# Nanobody variants against a Streptomyces carrier domain-containing protein

An aspartate, placed where a loop runs into a helix, lies at the heart of the site studied here on a carrier domain-containing protein from Streptomyces. The binder is a nanobody (VHH). All structures and binding effects described here are computed, and none is measured.

Target sequence: MAENLWKEILGNGADLGKGFLENGGDSFRAVLLSSRLYELTGREVEYLDVLEADGAGAIARLLTADVAGS

Starting nanobody: QVQLVESGGGLVRTGGSLRLSCAASGSISSFLFFKWYRQAPGLQREWIATIAPGGETYYASSVEGRFTGSRENEETVYLYLNNLEPEDTAVYYCEVIDERDLRMYWGQGTQVTVSS

The predicted pose of the binder on its target:
């Protein structure tokens, strides 16, 4: 899921191991990814956390972290 | 409001160089992302470079090492295209994103054609 959304927002050629900005991300695309996560999972993820993500794995961790705390 | 003017495109031979420019006018701020994209005929638009508000630059792997983005001032950025190949033929677009209100603006594009 996180990997597919990463490529959907940043492009199919996006590097899963490079950060969001390093793949051509920006604040607008970060909001888009947050919105897509909410649509698919109901999870609210702040766009600033997306913007600062150092890879697709960071998105996956954001999705699982709330499970542990909820 | 922000208006964008792209320029610097043209016809060059393989191995040649060009400098593209993107000039923003209107309600200018220091919170602008400047992004460069290109679109070849029949292909999807491809992100190639970003100049972030803080001046940090990022490049797609397809152009890294050959293309260099720089910011002249808050209003103007350049994209230096070096070692051009026919595969670089495309319309090059500038996109600006204002971080403060997340508004997105596009230029009309400038054609780059690389001949053998």
């Amino acid at each position: 899921m996180a990997e597919n959304l990463w490529k959907e927002i940043l492009g199919n050629g996006a590097d899963l191991g490079k950060g969001f900005l390093e793949n051509g991300g920006d604040s607008f695309r970060a909001v888009l990814l947050s919105s897509r996560l909410y649509e698919l999972t109901g999870r609210e993820v702040e766009y600033l956390d997306v913007l600062e993500a150092d890879g697709a794995g960071a998105i996956a961790r954001l999705l699982t972290a709330d499970v542990a705390g909820s | 409001q922000v208006q964008l003017v792209e320029s610097g495109g043209g016809l060059v031979r393989t191995g040649g160089s060009l400098r593209l420019s993107c000039a923003a006018s209107g309600s200018i701020s220091s919170f602008l992302f400047f992004k460069w994209y290109r679109q070849a005929p029949g292909l999807q638009r491809e992100w190639i470079a970003t100049i972030a508000p803080g001046g940090e630059t990022y490049y797609a792997s397809s152009v890294e090492g050959r293309f260099t983005g720089s910011r002249e001032n808050e209003e103007t950025v350049y994209l230096y295209l070096n070692n051009l190949e026919p595969e670089d033929t495309a319309v090059y677009y500038c996109e600006v994103i204002d971080e403060r209100d997340l508004r997105m603006y596009w230029g009309q594009g400038t054609q780059v054609t690389v001949s053998s």

Residues are numbered sequentially along each chain, not by an antibody scheme. In the starting model, binder K35 forms a salt bridge with that aspartate, target D26, and binder E95 forms another with target R29. Binder F33, W47 and Y58 cover the target loop from L21 to D26, while CDR3 meets the helix at target S27 and F28. Each mutant is made from and compared with the parent, the best design so far.

(1) F33M/K35Y, in CDR1, is predicted to diminish binding sharply. In the parent, F33 rests against target L21 and D26, while K35 pairs with target D26 and hydrogen bonds to the backbone of target G24. The mutant cannot be placed reliably on the target. Loss of the salt bridge is a plausible cause, although the two changes are not separated.

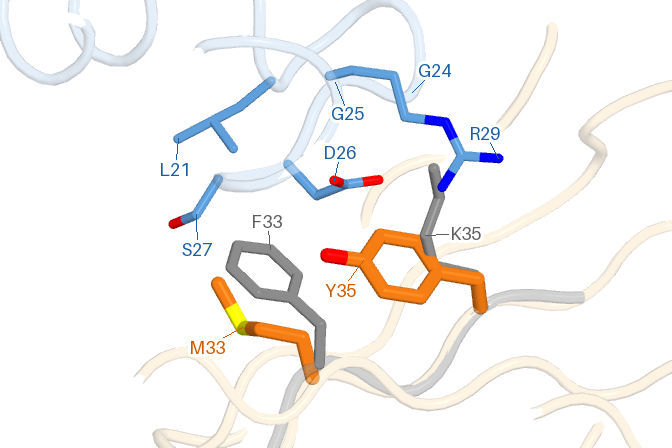
F33M/K35Y laid onto the parent's pose near target L21, G24, D26 and R29, with old side chains in gray, new ones in orange and target residues in blue. Here and below, any dashes link polar atoms that lie close in one sampled model; the text counts only contacts that most of the models share.

(2) With L102Y, in CDR3, predicted binding is much weaker. The leucine lies against target S27 at the start of the helix, and with tyrosine the model settles on no dependable arrangement. The larger, more rigid ring may not fit where the leucine does.

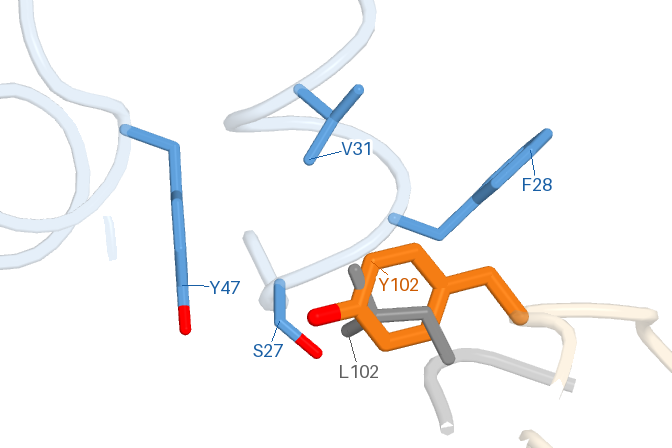
L102Y beside target S27, F28, V31 and Y47.

(3) Y58R, in CDR2, is expected to reduce affinity greatly. The tyrosine lies across target L21 and E22, whereas the arginine mutant has no well-defined binding mode. Arginine could in principle pair with the glutamate, but the result suggests that a broad ring surface matters more here than a complementary charge.

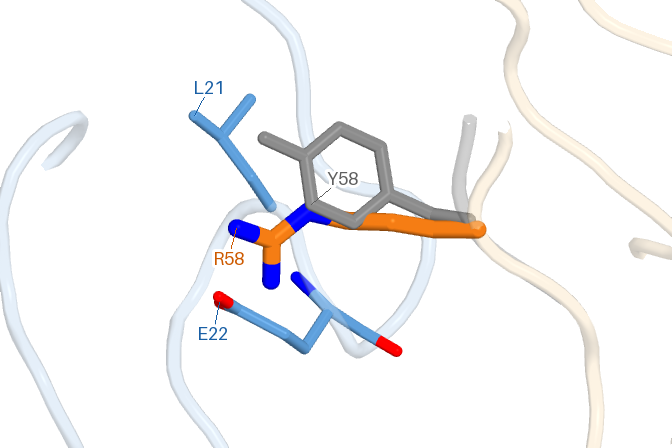
Y58R superimposed on the parent's pose, with target L21 and E22.

(4) F34M/M104S outperforms the parent in silico. Binder position 34, in CDR1, makes no consistent target contact with either side chain, and serine at 104, in CDR3, touches target F28 as methionine does. The contacts do not explain the gain, and neither change can be credited alone. Both are carried forward in the new parent.

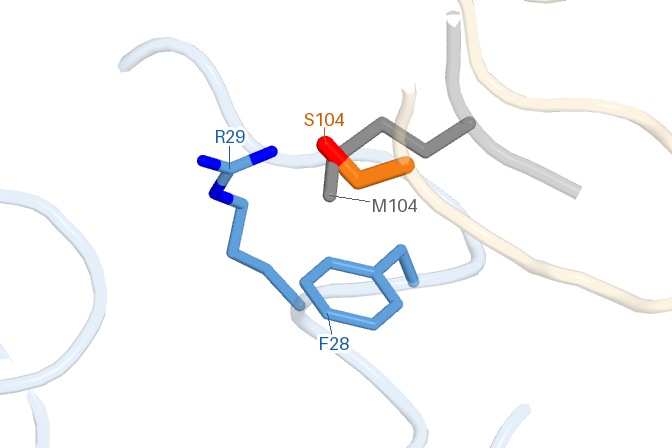
M104S next to target F28 and R29.

(5) The Y58V/R103W mutant is far less likely to bind, by the model. Valine still meets target E22 but loses the tyrosine's contact with target L21, and the nanobody shifts on the target. Binder position 103, in CDR3, has no lasting contact before or after. The shorter side chain at 58 is the more obvious suspect, though an indirect effect of the tryptophan remains possible.

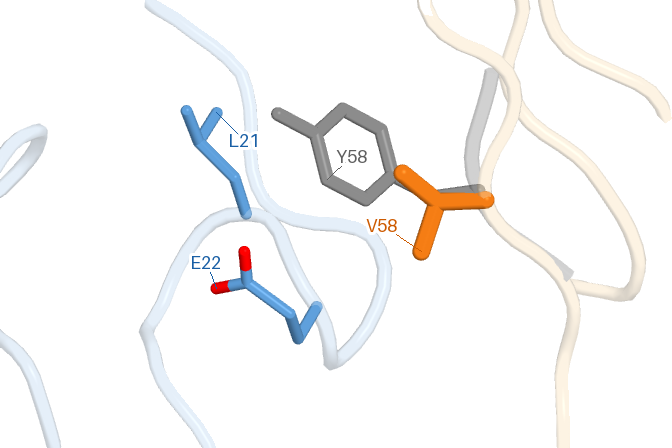
Y58V alongside target L21 and E22.

(6) Predicted binding is far weaker for K35E/Y58M, and no reliable complex emerges. In the parent's geometry, glutamate would face target D26 with a like charge and could not donate the lysine's hydrogen bond to target G24. Methionine also removes the ring that covers target L21 and E22, so either change could contribute.

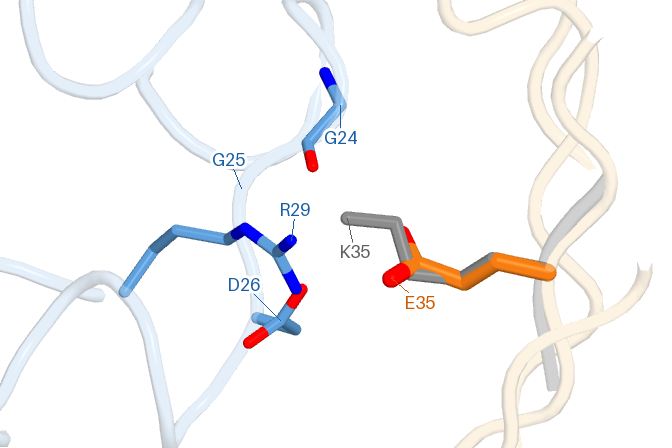
K35E placed on the parent's pose among target G24, G25, D26 and R29.

(7) F33D/I97H underperforms in silico by a wide margin. In this parent, F33 contacts target L21, D26 and S27, and I97, in CDR3, sits against target D26 and F28. The mutant's placement is uncertain. An added acid near target D26 and a polar ring beside target F28 could both be unfavorable.

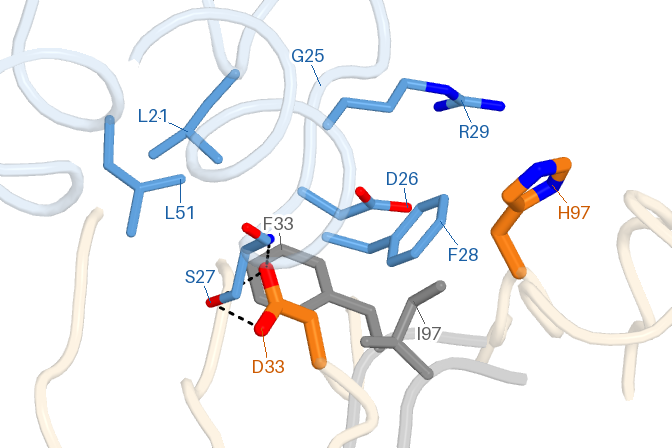
F33D/I97H with target L21, D26, S27 and F28.

(8) K35I alone is predicted to diminish binding severely. Isoleucine can form neither the salt bridge to target D26 nor the hydrogen bond to target G24, and the model finds no convincing docked position. The lysine's polar interactions appear to outweigh any cost of lying near the positively charged target R29.

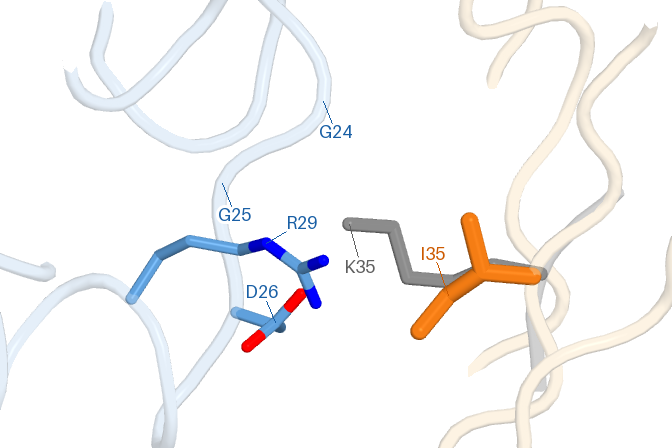
K35I overlaid on the parent's pose, near target G24, G25, D26 and R29.

(9) For F33Y/Y58G, expected affinity is greatly reduced. The nanobody adopts a different orientation, in which Y33 hydrogen bonds to target S27 and to the backbone of target S27 and F28, and lies against both residues and target V31. Binder G58 only grazes target L32. The new contacts apparently fail to make up for losing the tyrosine's hold on target L21 and E22.

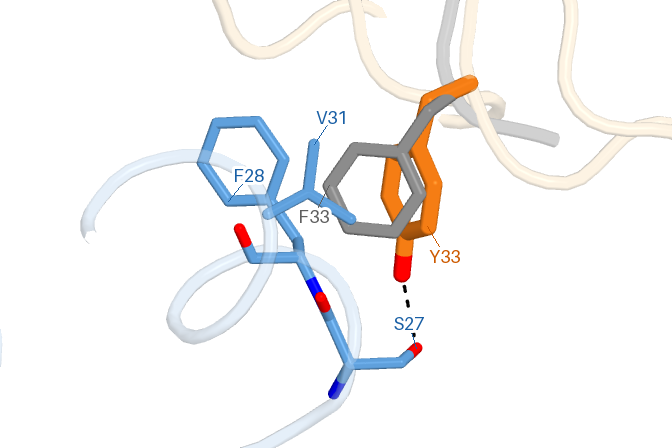
F33Y with target S27, F28 and V31, the parent laid onto the mutant's pose.

(10) F33I/S104Y is less likely to bind, by the model. Isoleucine loses the phenylalanine's contact with target L21 and only brushes target D26 and S27, while tyrosine at 104 keeps the contact with target F28. The cost could come from the fit of the isoleucine or the bulk of the tyrosine.

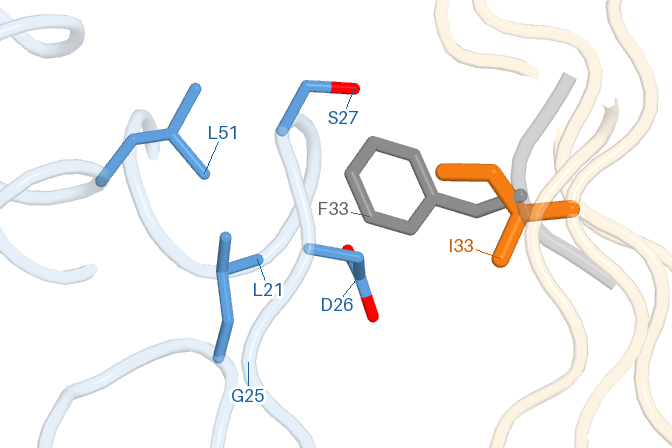
F33I near target L21, D26 and S27.

(11) Y58R, now made in the F34M/M104S background, again gives much weaker predicted binding. The ring over target L21 and E22 is removed, and the complex is once more poorly defined. The same result in two backgrounds supports a preference for tyrosine over arginine here.

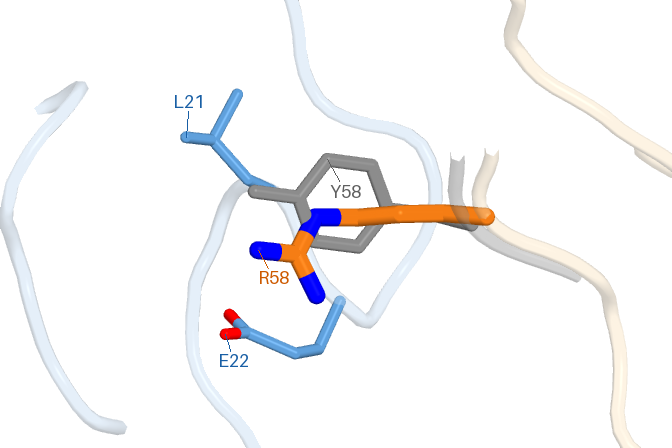
Y58R set onto the parent's pose beside target L21 and E22.

(12) F33I/Y58R is expected to reduce affinity steeply. Both aromatic side chains that touch target L21 are replaced, and the model cannot position the mutant with confidence. Since Y58R causes a large predicted loss by itself, this mutant says little about the isoleucine.

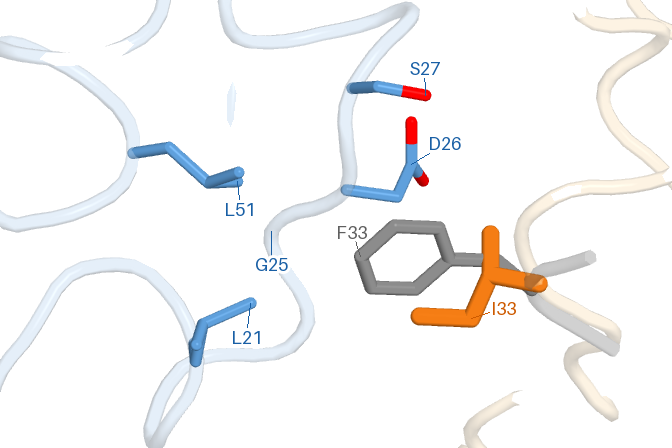
F33I mapped onto the parent's pose, with target L21, D26 and S27.

(13) I97L underperforms the parent in silico. Leucine contacts target D26 and F28 just as isoleucine does, so the contacts alone do not account for the loss. The two side chains differ only in branching, which hints that shape or CDR3 backbone preference matters at this position.

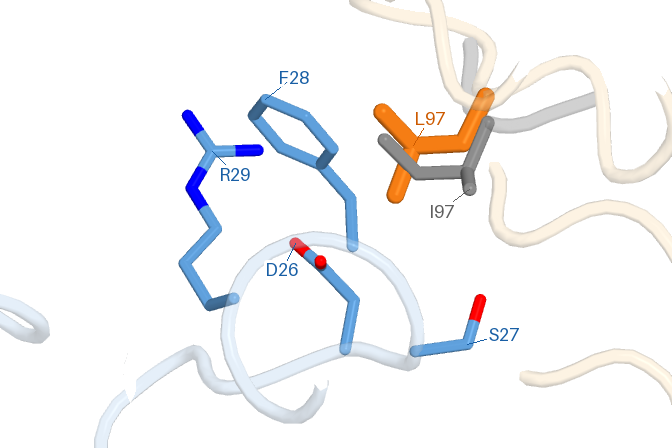
I97L against target D26, S27, F28 and R29.

(14) With F33Q/Y58H, predicted binding is weaker. Glutamine retains only a marginal contact with target D26, and histidine just reaches target L21 and E22. The loss is smaller than in the other mutants that replace Y58, perhaps because histidine preserves a flat ring, though the accompanying change clouds the comparison.

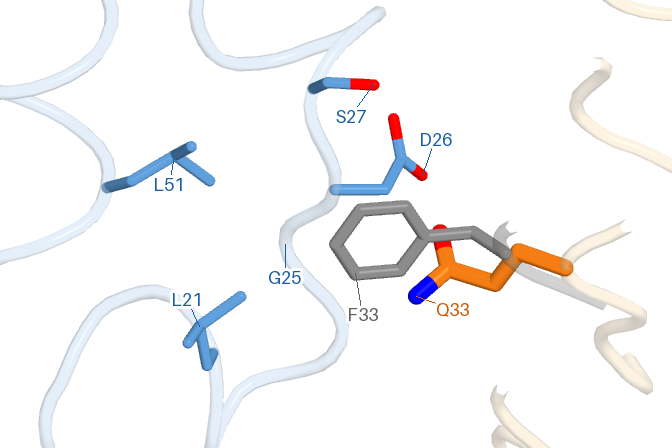
F33Q facing target L21, D26 and S27.

(15) F33E makes the nanobody much less likely to bind, by the model. A carboxylate replaces the ring beside target L21, D26 and S27, and no trustworthy pose results. Repulsion from target D26 is a reasonable inference, and would also fit the F33D change in mutant 7.

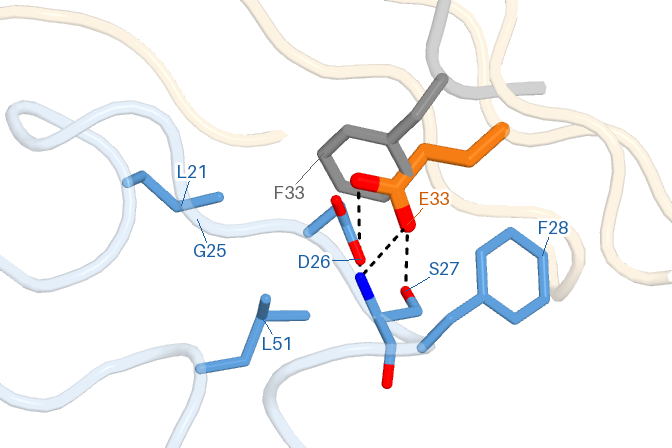
F33E close to target L21, D26, S27 and F28.

(16) K35H is predicted to diminish binding drastically, leaving the binding mode unresolved. Histidine is shorter than lysine and mostly uncharged at neutral pH, so it probably cannot maintain the links to target D26 and G24. Like the tyrosine, glutamate and isoleucine tried here, it lacks a positive charge on a long, flexible arm.

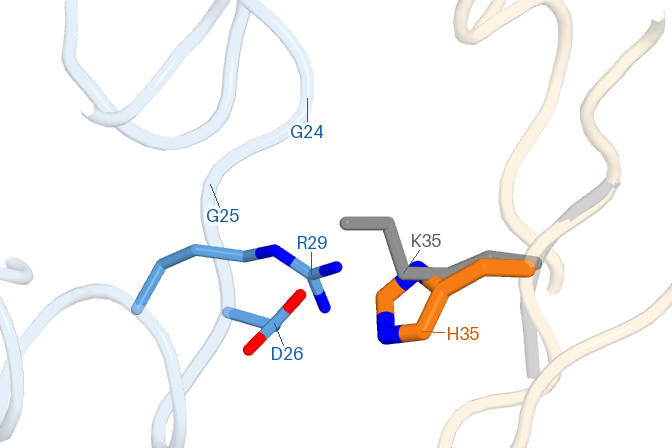
K35H laid onto the parent's pose, with target G24, G25, D26 and R29.

(17) F33T is expected to enhance affinity. Threonine gives up the phenylalanine's contacts with target L21, D26 and S27 and forms no persistent ones of its own. The hydrogen bond from binder framework Y37 to target R29 also disappears. These losses do not explain the gain, though a small, neutral residue may let its neighbors settle more favorably. The mutant becomes the parent.

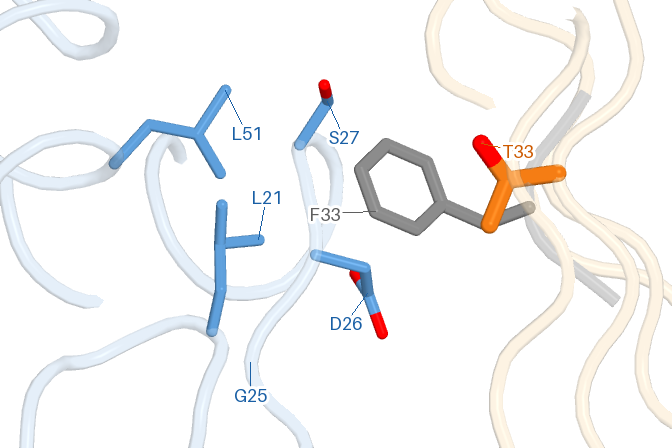
F33T in the vicinity of target L21, D26 and S27.

(18) A52L/S104M is predicted to boost binding. Binder position 52, in CDR2, has no stable target contact as alanine or leucine, and the restored methionine at 104 lies against target F28 as the serine does. The contacts offer no clear reason, and the two changes are not tested separately. Both are kept.

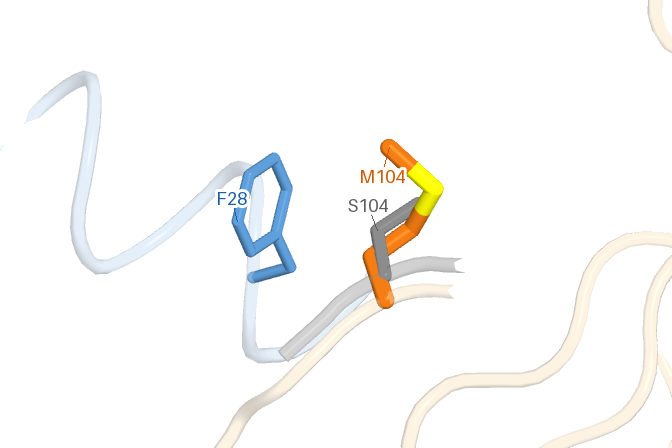
S104M beside target F28.

Mutant 18 is the best design overall and differs from the start by F33T/F34M/A52L. Its predicted binding is far stronger than that of the starting nanobody, and the modelled interface is of moderate confidence.

Final nanobody: QVQLVESGGGLVRTGGSLRLSCAASGSISSFLTMKWYRQAPGLQREWIATILPGGETYYASSVEGRFTGSRENEETVYLYLNNLEPEDTAVYYCEVIDERDLRMYWGQGTQVTVSS

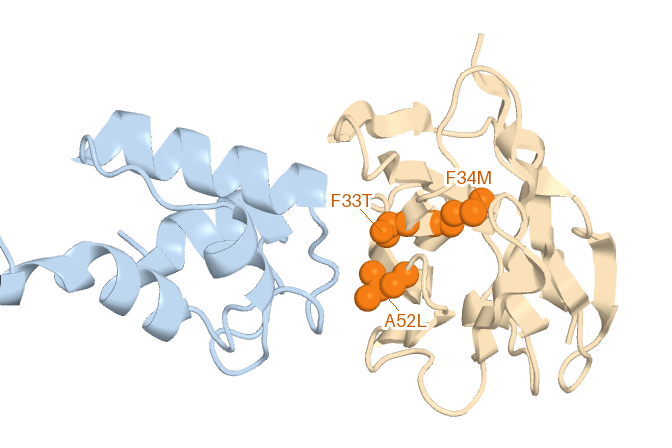
The whole final complex, with the target in pale blue, the binder in pale orange and the side chains that differ from the start as orange spheres.

The predictions favor a binder that holds the target loop through both charge and aromatic packing. Lysine at binder 35 serves target D26 and the G24 backbone, and tyrosine at binder 58 covers target L21 and E22. Every mutant that replaces either has weaker predicted binding. In CDR3, isoleucine is preferred to leucine at 97, against target D26 and F28, and leucine is preferred to tyrosine at 102, which meets target Y47 in the final model. Binder 104 contacts target F28, with methionine and serine each appearing in an improved design.

The final interface also uses binder W47 against target E22, N23 and G24, the salt bridge from binder E95 to target R29, and a hydrogen bond from binder E99 to target S27, although no alternatives are tested at these positions. Just outside the steady contacts, the model favors a small, neutral threonine at binder 33, while M34 and L52 are supported only as parts of paired changes. The predictions argue against an acid at binder 33, loss of the positive charge at 35, loss of the tyrosine ring at 58 and a bulky aromatic at 102.